# An antibody Fv against a PPOX class F420-dependent oxidoreductase

The starting design is an antibody Fv set against a PPOX class F420-dependent oxidoreductase, or possibly one domain of it. Residues are numbered sequentially along each chain, rather than by an antibody convention.

Target: MAVKLTDEQAKLLRDAKSFIHLATINKDGSPQVSPVWVDFDGTNVVINSEQKRRKVRNMKRDPRVSFSVQDPANPYHYVEIRGRVIEITPNGGFEGIDRLAKKYMGVDKYPGNQPGDVRVIIKIEPEHITGMG

Starting design: VH: QVQLQQPGAELVKPGASVKLSCKASGYNFDYNMMHWVKQRPGRGLEWIGRIIPKDGDTAYNEKFKSKATLQVDKPSSTAYMQLSSLTSEDSAVYYCARIGPPEDDTATYWGQGTTLTVSS VL: QAVVTQESALTTSPGETVTLTCRSSTGAVTMANFANWVQEKPDHLFTGLIGGTSSRNPGVPARFSGSLIGDKAALTITGGQTEDEAIYFCALWYDNHYVFGGGTKLTVL

The heavy chain lies along a target loop running from Tyr110 to Pro115, and its CDR-H3 also reaches target Trp37, Arg53 and Arg119. Light CDR-L1 covers target Lys17, Phe19 and Pro35. The chains converge on target Met105, a helix residue met by heavy Pro102, light Phe34 and light Trp93.

All structures and binding effects here are computed predictions, with no experiment behind them. Each trial modifies the best design so far, called the incumbent, and is judged against it.

## CDR-H3 and the target loop

Trial 1 scores heavy Pro101→Ile. Verdict: a predicted gain. Proline meets only target Tyr110, whereas isoleucine also reaches Met105, Pro111 and Gly112. Heavy Ile52 now touches target Pro111, and the backbone of heavy Pro102 hydrogen-bonds to target Tyr110. A branched hydrocarbon probably fills this largely nonpolar space better, and removing the proline ring may let the loop settle. This design becomes the incumbent.

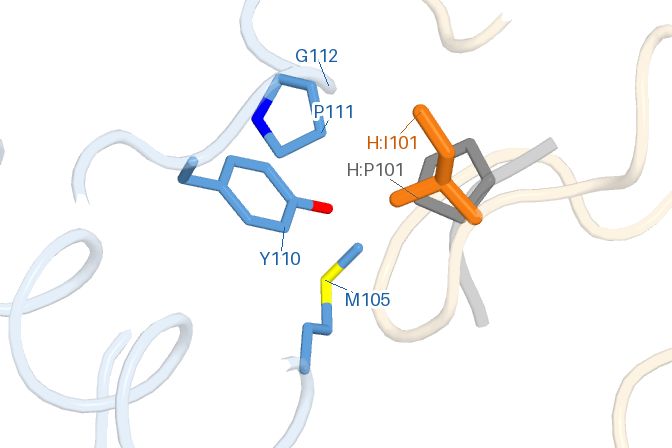
Heavy Pro101→Ile beside target Met105, Tyr110, Pro111 and Gly112, with the old side chain gray, the new one orange and target residues blue. The close-ups each come from a single predicted structure, whose polar contacts are dashed; the text goes by what most predictions agree on, which may be fewer bonds.

## The light chain around target Tyr104 to Gly106

Trial 2 is light Asp95→Phe, which, per the model, probably does not alter affinity. The salt bridge to target Lys17 disappears, but the main-chain hydrogen bond to target Gly106 survives, and the ring rests against that glycine. Either the new contact offsets the lost charge pair or the pair contributes little. Asp95 stays.

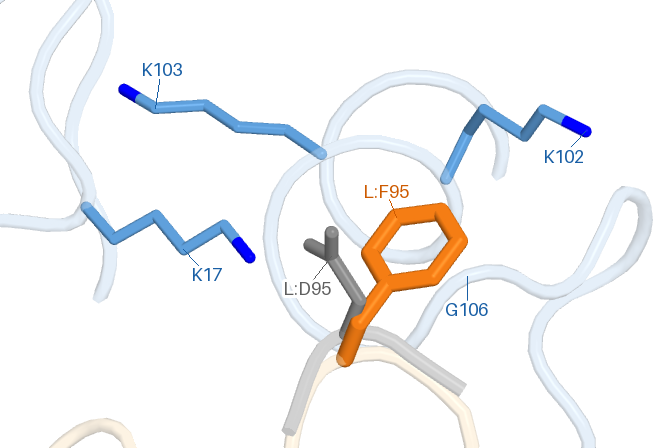
Light Asp95→Phe with target Lys17, Lys102, Lys103 and Gly106.

Trial 3 is light Phe34→Val, and my read of the prediction is a large loss in affinity. Phenylalanine lies against target Tyr104 and Met105, while valine holds no lasting contact. Heavy Pro102 also loses target Met105, and heavy Ile101 loses target Gly112. The ring seems to support a nonpolar cluster shared by both chains, so it is kept.

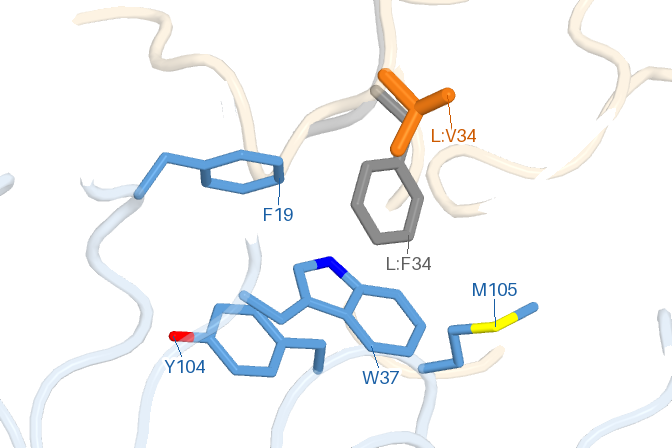
Light Phe34→Val with target Phe19, Trp37, Tyr104 and Met105.

## Heavy CDR-H1 and CDR-H2

Trial 4 scores heavy Tyr31→Ile. Verdict: a predicted loss. Tyrosine spans target Asn113, Gln114 and Pro115, while isoleucine trades Pro115 for Gly112. Nearby, heavy Met33 loses target Pro111 and heavy Ile101 loses target Gly112. A flat ring may suit this stretch of loop better than a compact, branched side chain. Tyr31 stays.

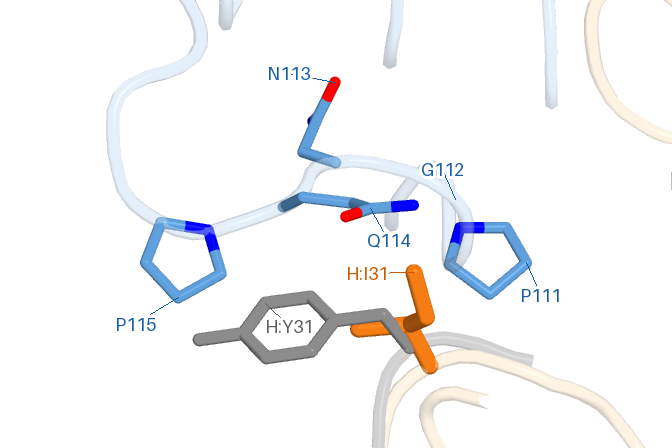
Heavy Tyr31→Ile along target Pro111 to Pro115.

Trial 5 is heavy Arg50→Ser, which the model says probably lowers affinity. Arginine only grazes target Val107, and serine has no stable contact. Light Trp93 gains a hydrogen bond to the target Met105 backbone, but heavy Ile101 and Pro102 slip away from target Gly112 and Met105, respectively. The mutation is dropped.

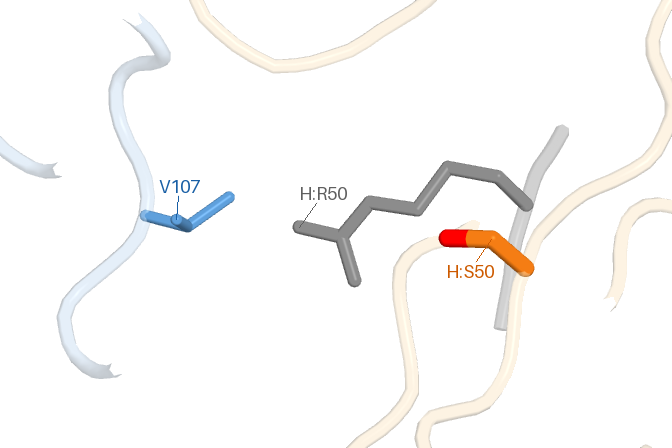
Heavy Arg50→Ser near target Val107.

Trial 6 is heavy Arg50→Leu, and I read the prediction as another probable loss. Leucine also falls short of the target, and the same light Trp93 hydrogen bond appears. The CDR-H3 contacts survive this time, so their loss cannot account for both results. Arginine's length or charge may matter, but the contacts do not explain why. Arg50 stays.

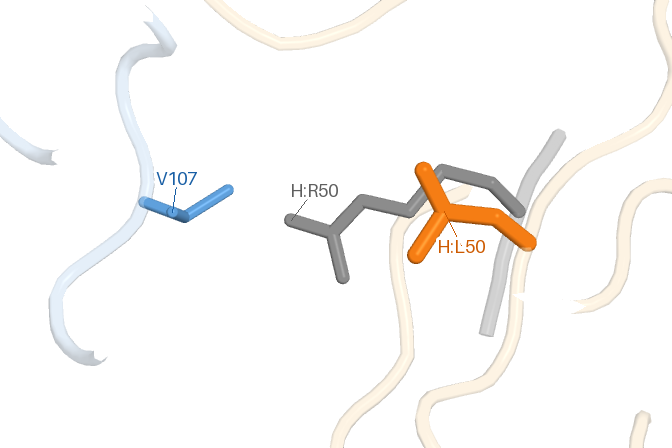
Heavy Arg50→Leu near target Val107.

## Light CDR-L3 and CDR-L1

Trial 7 scores light Trp93→Val. Verdict: a predicted loss. Tryptophan covers target Met105, which valine no longer holds. Light Phe34 also loses target Tyr104 and Met105, and light Asp95 loses its main-chain bond to target Gly106. A large ring here plausibly seats its neighbors as well as covering the methionine. The incumbent stands.

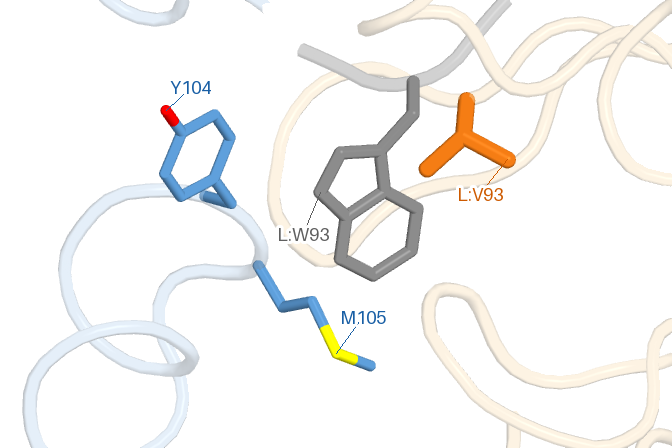
Light Trp93→Val beside target Tyr104 and Met105.

Trial 8 combines light Met31→Gln/Ala32→Met/Phe34→Gln, and per the model it probably lowers affinity sharply. The original residues meet target Phe19 and Pro35, Lys17, and Tyr104 and Met105, respectively. The variant cannot be placed reliably on the target, so its contacts are unknown. Removing Phe34 is a suspect, given trial 3, but the effects cannot be separated. None is kept.

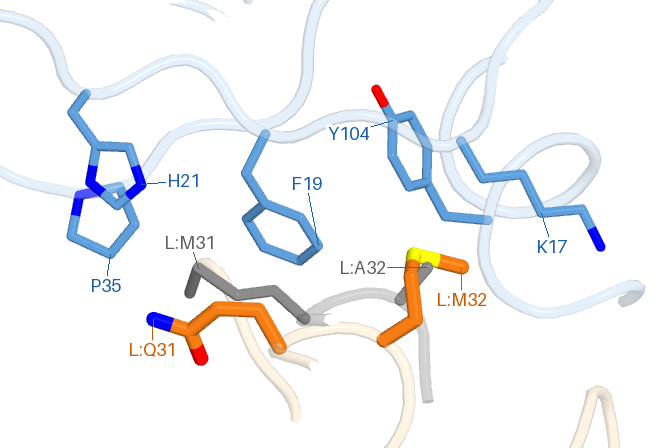
Light Met31→Gln/Ala32→Met with target Lys17, Phe19, His21, Pro35 and Tyr104.

Trial 9 is light Met31→Glu, which I read as a probable gain in predicted affinity. Methionine rests on target Phe19 and Pro35. Glutamate keeps Phe19, gives up Pro35, and both touches and hydrogen-bonds to target His21. Its methylene groups can lie against one ring while its carboxylate pairs with the other. That apparently outweighs heavy Ile101 losing target Gly112 and heavy Pro102 losing target Met105. This is the new incumbent.

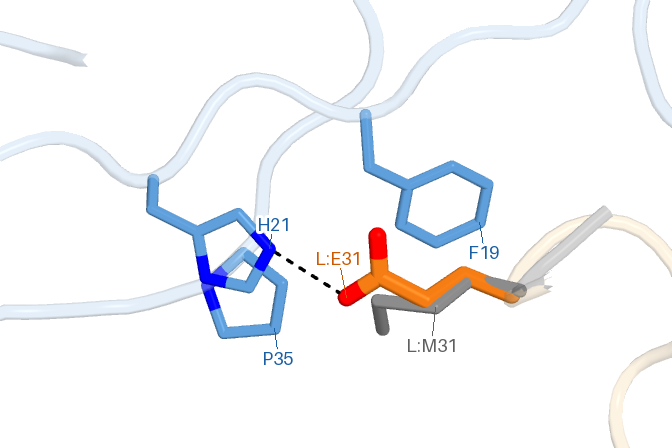
Light Met31→Glu with target Phe19, His21 and Pro35.

Trial 10 scores light Phe34→Tyr. Verdict: a predicted loss. In this incumbent, phenylalanine meets target Phe19 and Met105. Tyrosine keeps Phe19 and hydrogen-bonds to the target Tyr104 backbone, but leaves Met105, which heavy Pro102 regains. The hydroxyl may shift the ring or cost too much to strip of water. With trial 3, this suggests the site prefers a ring with no polar tip. Phe34 stays.

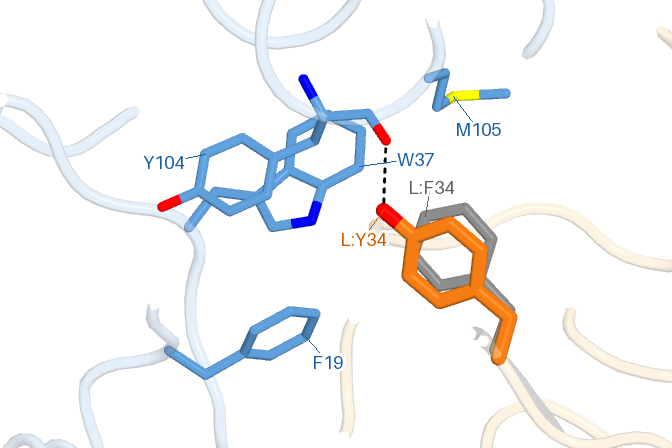
Light Phe34→Tyr with target Phe19, Trp37, Tyr104 and Met105.

## Target Met105 and the edges of the site

Trial 11 combines heavy Asp30→Thr/Asp55→Thr with light Trp93→Tyr, and the model says it probably boosts affinity. Light Tyr93 preserves tryptophan's contact with target Met105 and adds a hydrogen bond to its backbone. Heavy Thr30 brushes target Pro111, where aspartate had no stable contact, while heavy Thr55 gives up a faint contact with target Lys109.

Heavy Lys54 also gains a bond to the target Asn113 backbone, heavy Tyr31 shifts from target Asn113 and Pro115 toward Gly112, and heavy Met33 loses target Met105. No mutation can take sole credit, and all three enter the incumbent.

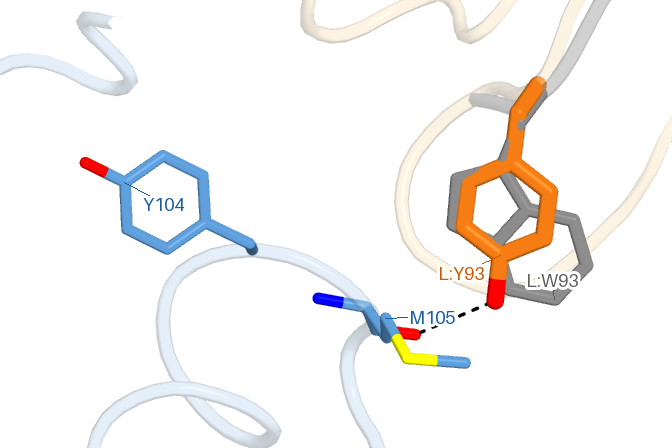
Light Trp93→Tyr beside target Tyr104 and Met105.

Trial 12 is light Asn96→Gly, and my read is probably no real difference in predicted affinity. Asparagine skims target Met105 and Gly106. Glycine forms a main-chain hydrogen bond with target Met105, but light Asp95 loses its own to target Gly106. One bond seems simply to replace the other, and Asn96 stays.

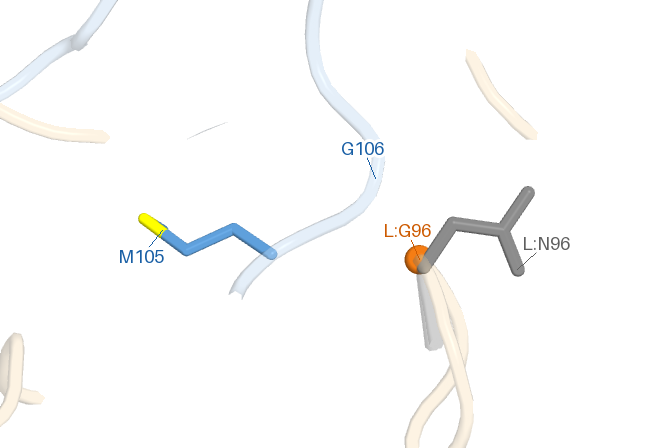
Light Asn96→Gly near target Met105 and Gly106.

## The tip of CDR-H3

Trial 13 scores heavy Asp104→Phe. Verdict: neutral in the model. Aspartate touches target Gly112 and forms a salt bridge with target Arg53, but also sits near the like-charged target Asp117. Phenylalanine meets target Gly112 and Gln114, and its backbone bonds to target Tyr110. Heavy Asn32 and Lys54 lose their bonds to the target loop. Added surface and relief from repulsion may balance the lost polar contacts. Asp104 stays.

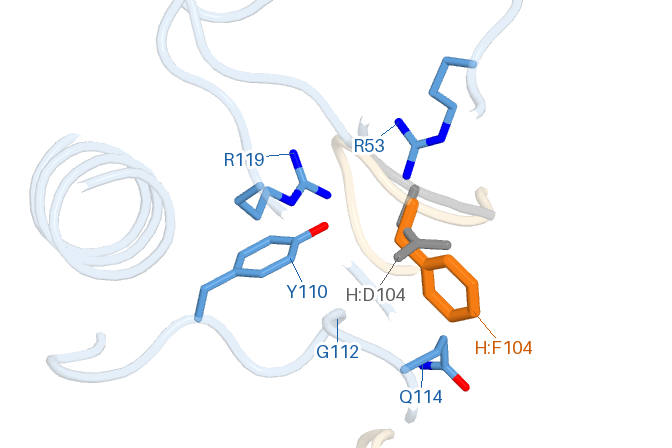
Heavy Asp104→Phe with target Arg53, Tyr110, Gly112, Gln114 and Arg119.

Trial 14 is heavy Pro102→Phe, which, per the model, probably leaves affinity unchanged. Proline touches target Trp37 and bonds through its backbone to target Tyr110. Phenylalanine instead spreads over target Met105, Tyr110, Pro111 and Gly112. Meanwhile, heavy Ile101 loses target Pro111, and heavy Glu103 and Lys54 lose bonds to target Arg53 and Asn113, respectively. The ring seems to compete for surface already in use, and Pro102 stays.

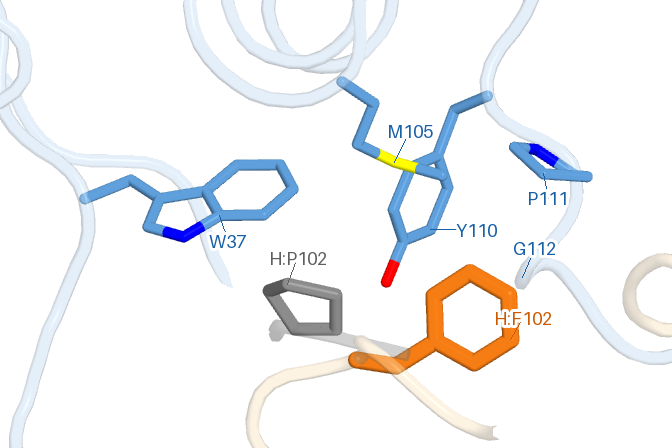
Heavy Pro102→Phe with target Trp37, Met105, Tyr110, Pro111 and Gly112.

## The flanks of the interface

Trial 15 combines heavy Thr30→Leu/Tyr31→Leu with light Asp95→His, and I read the prediction as a large loss. Heavy Leu30 gives up threonine's slight contact with target Pro111. Where tyrosine met target Gly112 and Gln114, heavy Leu31 touches Asn113 and Gln114 and forms a main-chain bond with Gly112. Heavy Lys54 loses its bond to target Asn113.

Light His95 keeps the target Gly106 bond but loses the Lys17 salt bridge. Trials 2 and 4 make the missing tyrosine a likelier cause than the missing bridge, although no mutation is isolated. The incumbent stands.

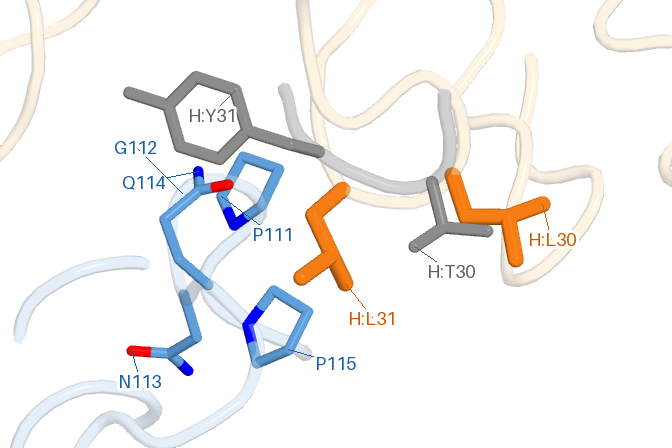
Heavy Thr30→Leu/Tyr31→Leu along target Pro111 to Pro115.

Trial 16 scores light Glu31→Val. Verdict: a predicted loss. Valine still touches target Phe19 but has no contact or hydrogen bond with target His21, and heavy Glu103 loses its backbone bond to target Arg53. Both methionine and valine fare worse than glutamate, which points to the His21 interaction as the advantage. Glu31 stays.

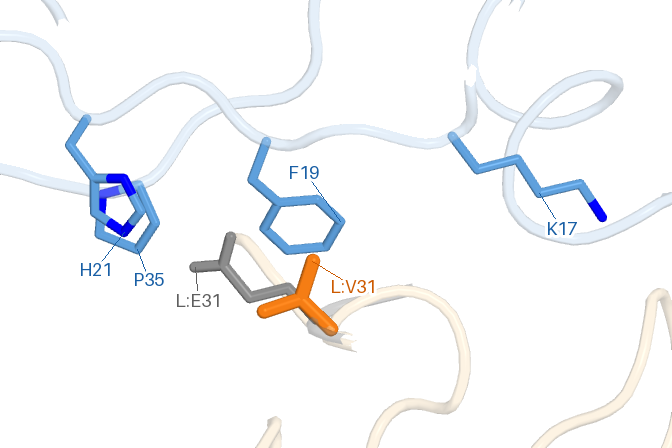
Light Glu31→Val with target Lys17, Phe19, His21 and Pro35.

## What this target wants

The best design is the incumbent from trial 11, carrying heavy Asp30→Thr/Asp55→Thr/Pro101→Ile and light Met31→Glu/Trp93→Tyr. It is predicted to bind far better than the start, with a confidently modelled interface.

Final design: VH: QVQLQQPGAELVKPGASVKLSCKASGYNFTYNMMHWVKQRPGRGLEWIGRIIPKTGDTAYNEKFKSKATLQVDKPSSTAYMQLSSLTSEDSAVYYCARIGIPEDDTATYWGQGTTLTVSS VL: QAVVTQESALTTSPGETVTLTCRSSTGAVTEANFANWVQEKPDHLFTGLIGGTSSRNPGVPARFSGSLIGDKAALTITGGQTEDEAIYFCALYYDNHYVFGGGTKLTVL

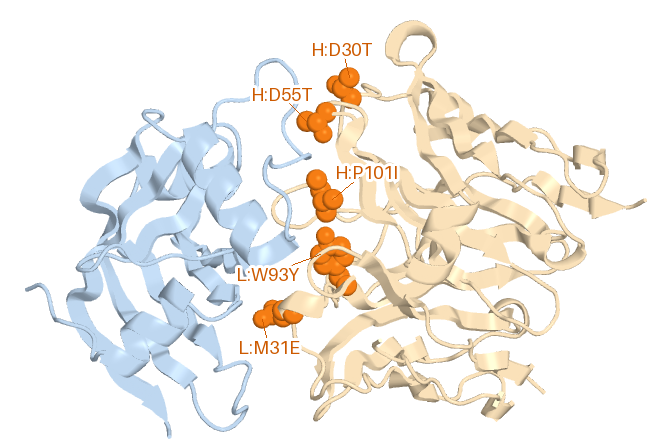
The whole final complex, with the target pale blue, the binder pale orange and side chains that differ from the start as orange spheres.

The predictions favor nonpolar cover around target Met105 and Pro111, supplied by isoleucine at heavy 101 and an aromatic ring at light 93. They favor phenylalanine at light 34, although it has no firm target contact in the final model. They also favor glutamate at light 31 to pair with target His21, tyrosine at heavy 31 along the target loop, and arginine at heavy 50 for reasons that remain unclear. Heavy Glu103 contacts target Val36, Trp37 and Tyr110, but its importance is untested.

Light 95 and 96 and heavy 102 and 104 each tolerate a substitution with no predicted benefit. The changes to avoid, by these predictions, are small branched residues in place of the interface rings, a hydroxyl on light Phe34, and a nonpolar residue facing target His21. An added hydrogen bond or bulkier side chain is best judged together with the neighboring contacts it displaces.